Q: Which surface of the target does this nanobody cover?

A: The target is a flavodoxin from Sharpea. The binder covers a helical stretch bearing aromatic side chains, along with neighbouring strands and loops that present aspartates and a tryptophan. Every structure and binding change described here is computed, not measured.

Q: The target sequence is: MKSVIAYFSHRGYNCVDGKVKYLEKGNTEIVAHMIACVSHLPLFKIEPESNYPDNFYEYLNITQQELANKAYPQLKGYLHDHYDEIYLGFPNYWGTMPRAVFSFLKELDDNNVVIHPFITHDGGDYGSSLTDIKTLCPHATITEPLSLKCTHIKCQLSAIETWVKKGSHD

The starting binder, our initial parent sequence, is: QVQLQESGGGLVQAGGSLRLSCAASGNVTSSTLFGWYRQAPGKEREFVAGIGRDDTEYADSVKGRFTISRDNAKNTVYLQMNSLKPEDTAVYYCAAYLFHSGGLYWGQGTQVTVSS

Predicted complex (target, then binder):
């Protein structure tokens, strides 16, 4: 079995409960590292090739335009091997996943792969992301997602551990 | 499921002032981010000002002249525009950003015209 934790997380200005703050590590990256601590799986960061602006309101506009235009931003890297199991992490952007995650999934070998989604959000849960993953990866098995509210990430280690152990038995 | 209605636009002489209002209804809270954008004829829509729970941001072209504020009890966002210039002439749009919880919502816009 070959497994990986693949995640998108924005380093820079982020929004949590209406407060705009600079984060050295985004909330999804923090969760990805917690999963890595429990599972001992390798991490793969989904990174767009282009730099986004530092101004948060410009970031909002650009990410929304990417969604509206159904963009597939070019990434700095992709997974080249087949994986049997992927823990796929992203924040809820505009009711779904960031467009960089769409680019990652478009190039993914989805044959005989199990995808364990984990979503960070501020009240939007996973939105339409599960449907979007299935559309991009019709041959993948998509398991019950872990949905984590951004205000409570660091106190969620027990829930993360339980979720990871449940997925490994299935 | 947010509705936004702008008001307060109109015709004003250069150097004058206007106050725009944006009444928000639906799924909004004190944590909802709002912004003002503008679009002049033949130009792309551009950012003017943004407001979060306890922060504000301004485009360089309006810093010191425009002030964004919010009244959470009324779910209303304001744009106080002072020292208006003819280049401020545009349709002004209110936006609500439910970035991690929903979508982007726009008002219908209000015309601001600054005459010399």

Would a binder with tyrosine in place of Leu33 and serines in place of Phe34 and Asp55 be a stronger or weaker candidate?

A: Far weaker, the prediction suggests, with no reliable bound arrangement. In the parent sequence, Leu33 rests against the target's Cys15, Gly18 and Phe56. Asp55 touches target Val20 and hydrogen-bonds to target Tyr57, which Phe34 only grazes. No single edit can be blamed.

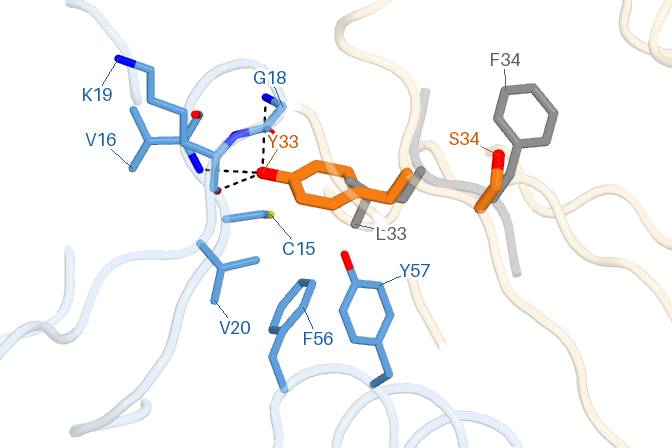
Tyrosine in place of Leu33 and serine in place of Phe34 near target Cys15, Phe56 and Tyr57, with old side chains gray, new ones orange and target residues blue. These views use one predicted model apiece and draw its polar contacts as dashes; a bond that most other predictions lack is treated as absent in the text.

Q: How do alanine in place of Gly50 and valine in place of Tyr97 affect the bound state?

A: It is predicted to be greatly destabilised, leaving the binder's placement uncertain. Valine may be too short to replace the tyrosine's packing against target Tyr57, Leu60 and Trp94, or alanine may crowd Tyr57.

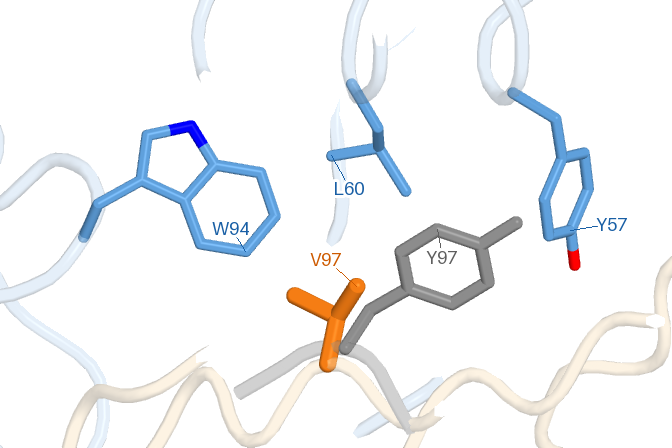
Valine in place of Tyr97, overlaid on the parent's pose, near target Tyr57, Leu60 and Trp94.

Q: How does binding shift, if at all, with serine in place of Glu57?

A: Predicted binding shifts upward, and this mutant becomes the parent sequence. Like glutamate, serine hydrogen-bonds to target Asn55 and touches target Tyr57, so a small neutral group may do the same job at less cost. Elsewhere, binder Tyr37 gains contact with target Asn61, while binder His100 loses its bond to target Cys15.

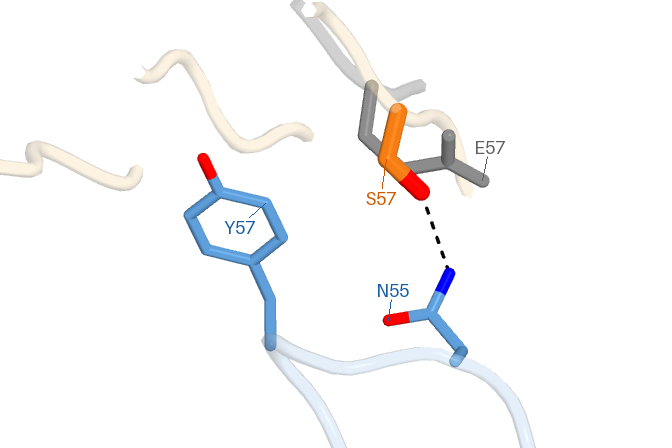
Serine in place of Glu57, beside target Asn55 and Tyr57.

Q: Is isoleucine in place of Asp55 bad news for binding?

A: Yes, very bad news in the prediction, which finds no convincing complex. Isoleucine's side chain cannot reproduce the aspartate's hydrogen bond to target Tyr57, which may matter in this parent sequence.

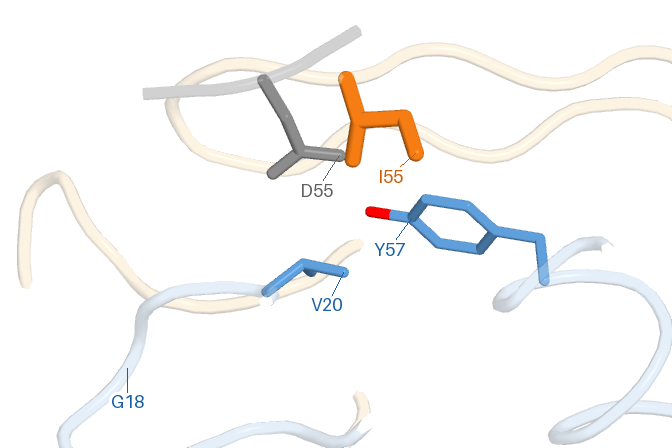
Isoleucine in place of Asp55, near target Val20 and Tyr57.

Q: Are proline in place of Phe34 and valine in place of Phe99 likely to make the binder stickier?

A: No, predicted binding is about unchanged, and the parent sequence stays. Position 34 still only grazes the target. Phe99 lies against target Phe56, Tyr59, Leu60, Tyr93 and Trp94, whereas valine meets Cys15 and Gly18. New hydrogen bonds from binder Arg45 to target Asn61 and Gln64 may offset the lost packing.

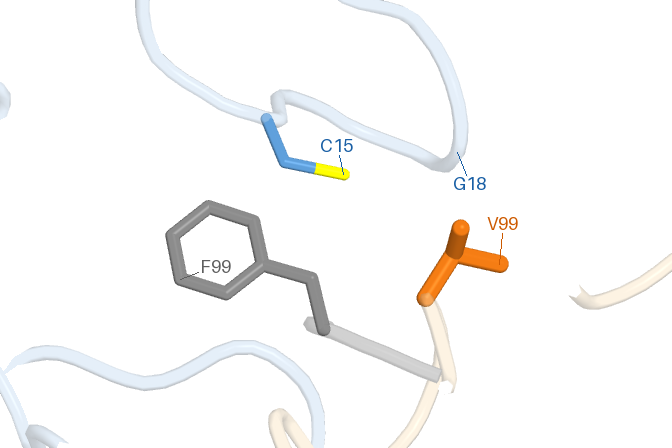
Valine in place of Phe99 near target Cys15 and Gly18, with the old binder overlaid on the new pose.

Q: Can I order leucine in place of Gly102 and arginine in place of Leu104 without worrying about losing binding?

A: No, binding is expected to drop. Arginine adds hydrogen bonds to target Asn61 and Gln64, but leucine trades the glycine's backbone bond with target Gly95 for contact with Gly124. Binder Ser31 also loses its bonds to target Asp17, and the losses may outweigh the gains.

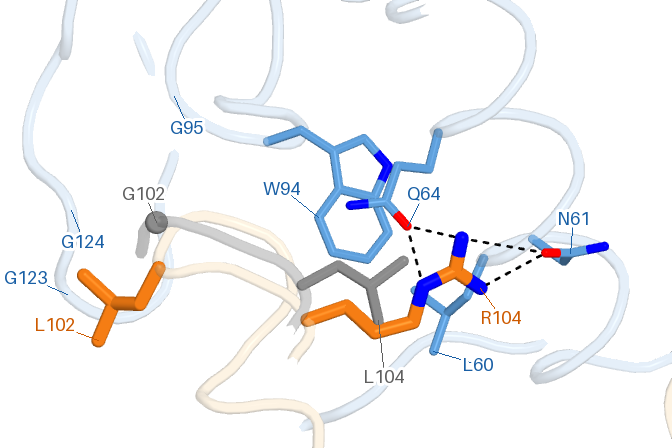
Leucine in place of Gly102 and arginine in place of Leu104, near target Asn61, Gln64, Gly95 and Gly124.

Q: Would tryptophan in place of Gly52 make a stronger or weaker candidate?

A: Far weaker, by prediction, with no dependable fit. The glycine's backbone hydrogen-bonds to target Tyr57, and so close an approach probably leaves no room for a large ring.

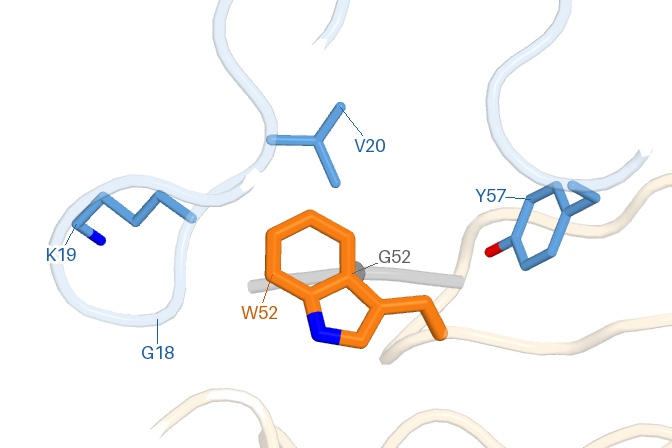
Tryptophan in place of Gly52, near target Gly18, Val20 and Tyr57.

Q: What do lysine in place of Phe99 and methionine in place of Leu104 do to the bound state?

A: The modelled state is stabilised, and this mutant becomes the parent sequence. Lysine exchanges aromatic packing for a salt bridge with target Asp122 and a hydrogen bond to the backbone of target Cys15. Methionine keeps the leucine's contacts with target Gln64 and Trp94 and adds Leu60. Either edit could be responsible.

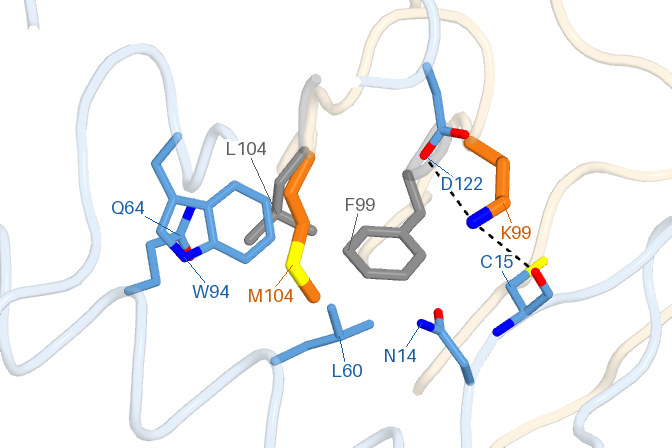
Lysine in place of Phe99 and methionine in place of Leu104 near target Cys15, Leu60, Trp94 and Asp122, with the old binder overlaid on the new pose.

Q: How does binding shift with aspartate in place of Arg53?

A: Computed binding shifts downward. The backbone bond to target Gly18 survives, but the salt bridge and hydrogen bond to target Asp17 disappear. The two aspartates may also repel each other.

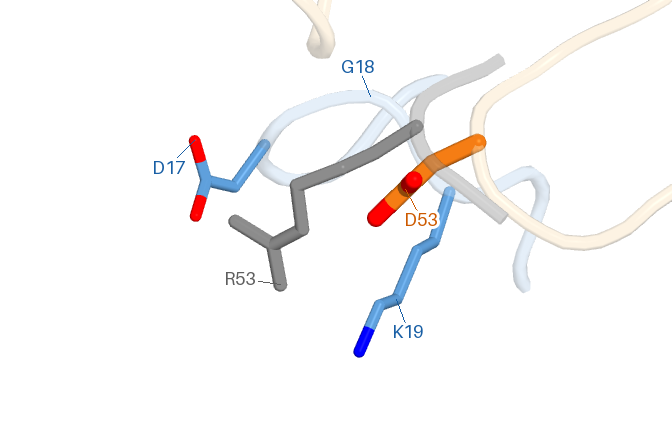
Aspartate in place of Arg53, near target Asp17, Gly18 and Lys19.

Q: Are methionine in place of Ser57 and histidine in place of Lys99 bad news?

A: Yes, predicted binding weakens. Methionine packs more widely, reaching target Tyr13 and Phe56, but forfeits the hydrogen bond to Asn55. Histidine, shorter than lysine and mostly neutral, touches target Asp122 without the salt bridge or the bond to Cys15. Extra packing apparently cannot replace these polar links.

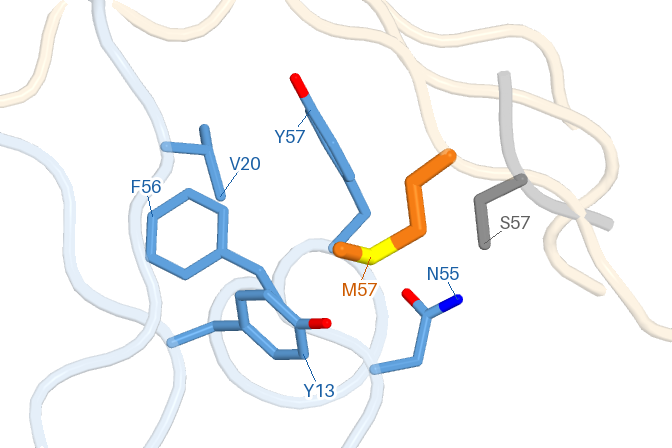
Methionine in place of Ser57, near target Tyr13, Asn55, Phe56 and Tyr57.

Q: Would isoleucine in place of Phe34, serine in place of Gly52 and tryptophan in place of Gly102 make the binder stickier?

A: No, predicted binding is much the same, so none is kept. Positions 34 and 52 meet target Tyr57 as before. Tryptophan gains contact with target Gly124, while binder Arg53 loses its salt bridge to target Asp17, perhaps an even trade.

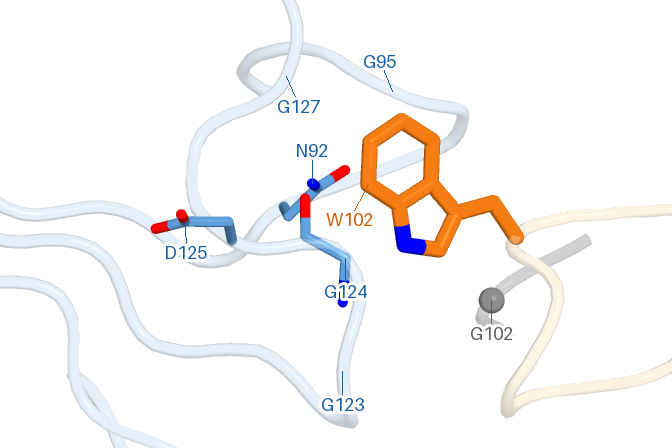
Tryptophan in place of Gly102, near target Gly95, Gly123 and Gly124.

Q: Can I order arginine in place of Ser31, serine in place of Gly52 and tryptophan in place of Gly103 without losing binding?

A: Yes, binding is predicted to improve, and this mutant becomes the parent sequence. Glancing contacts become substantial: arginine forms a salt bridge with target Asp17, and tryptophan lies against target Trp94. Serine keeps the backbone bond to target Tyr57. Charge pairing and aromatic packing plausibly help, though neither is isolated.

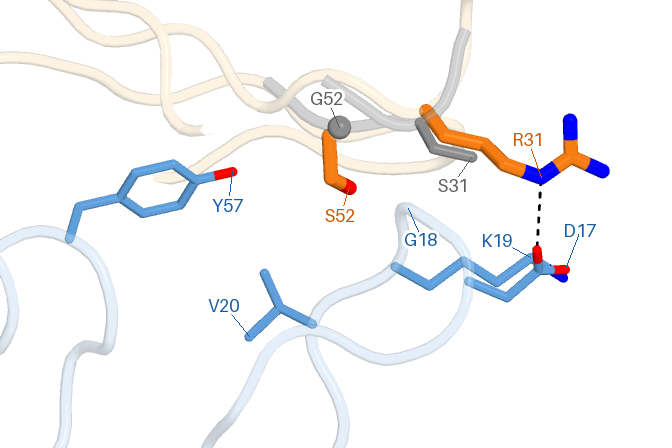
Arginine in place of Ser31 and serine in place of Gly52, near target Asp17, Gly18 and Tyr57.

Q: Would arginine in place of Tyr97 and tryptophan in place of Lys99 give a stronger or weaker candidate?

A: Weaker, the prediction says. Arginine takes over the lysine's salt bridge to target Asp122 but loses the tyrosine's contacts with target Cys15, Phe56 and Trp94. Tryptophan touches target Asp17 and lacks the lysine's hydrogen bonds, while binder Trp103 stops packing against target Trp94. Pairing the charge alone seems insufficient.

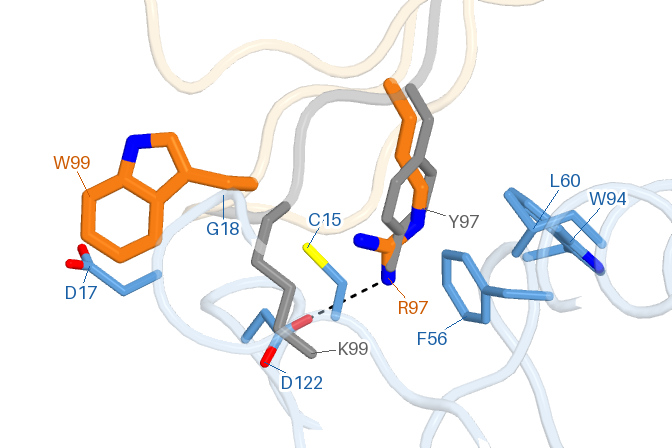
Arginine in place of Tyr97 and tryptophan in place of Lys99, near target Asp17, Leu60, Trp94 and Asp122.

Q: How do glycines in place of Arg31, Ser52 and Trp103 affect the bound state?

A: The modelled state is destabilised. The arginine's salt bridge to target Asp17 and the tryptophan's packing against target Trp94 vanish. Binder Asp54 regains a salt bridge with target Lys19, apparently too little to compensate.

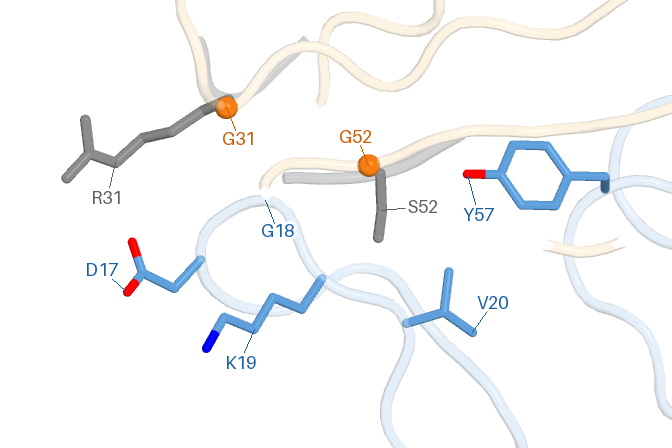
Glycines in place of Arg31 and Ser52, near target Asp17, Gly18 and Tyr57.

Q: How does binding shift with methionine in place of Arg31, lysine in place of Gly50 and phenylalanine in place of Asp54?

A: Sharply downward in the prediction, with no trustworthy complex to inspect. The edits remove charges that complement target Asp17 and Lys19 and add bulk near target Tyr57. Any of these could contribute.

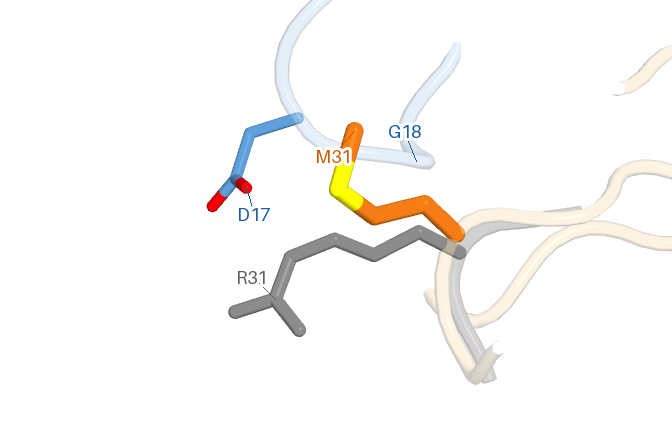
Methionine in place of Arg31, overlaid on the parent's pose, near target Asp17 and Gly18.

Q: Which design comes out best overall?

A: The binder carrying Arg31, Ser52, Ser57, Lys99, Trp103 and Met104. Its predicted binding is far better than the starting binder's, and its interface is confidently modelled. Its sequence is: QVQLQESGGGLVQAGGSLRLSCAASGNVTSRTLFGWYRQAPGKEREFVAGISRDDTSYADSVKGRFTISRDNAKNTVYLQMNSLKPEDTAVYYCAAYLKHSGWMYWGQGTQVTVSS

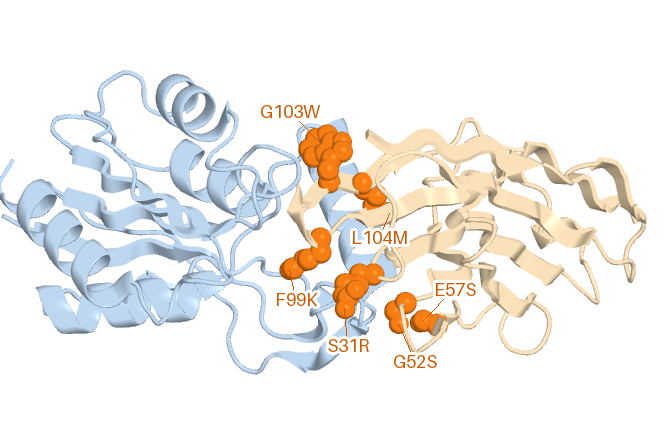
The whole final complex, with the target pale blue, the binder pale orange and side chains that differ from the start as orange spheres.

Q: What does this target want from a binder?

A: The predictions favor positive side chains facing its aspartates: binder Arg31 and Arg53 at target Asp17, and binder Lys99 at target Asp122. They favor aromatic or hydrophobic groups at binder positions 33, 97, 103 and 104, covering the patch formed by target Phe56, Leu60 and Trp94. Beside target Tyr57, they favor small residues at binder positions 52 and 57, the latter able to hydrogen-bond to target Asn55. Many of these preferences are inferred from combined edits.

Single edits argue against a bulky ring at binder position 52, a negative charge at 53 and a hydrophobic replacement for Asp55, although the final contacts do not explain that aspartate's importance. Enlarging binder Gly50 also looks risky, but it changes only alongside other edits.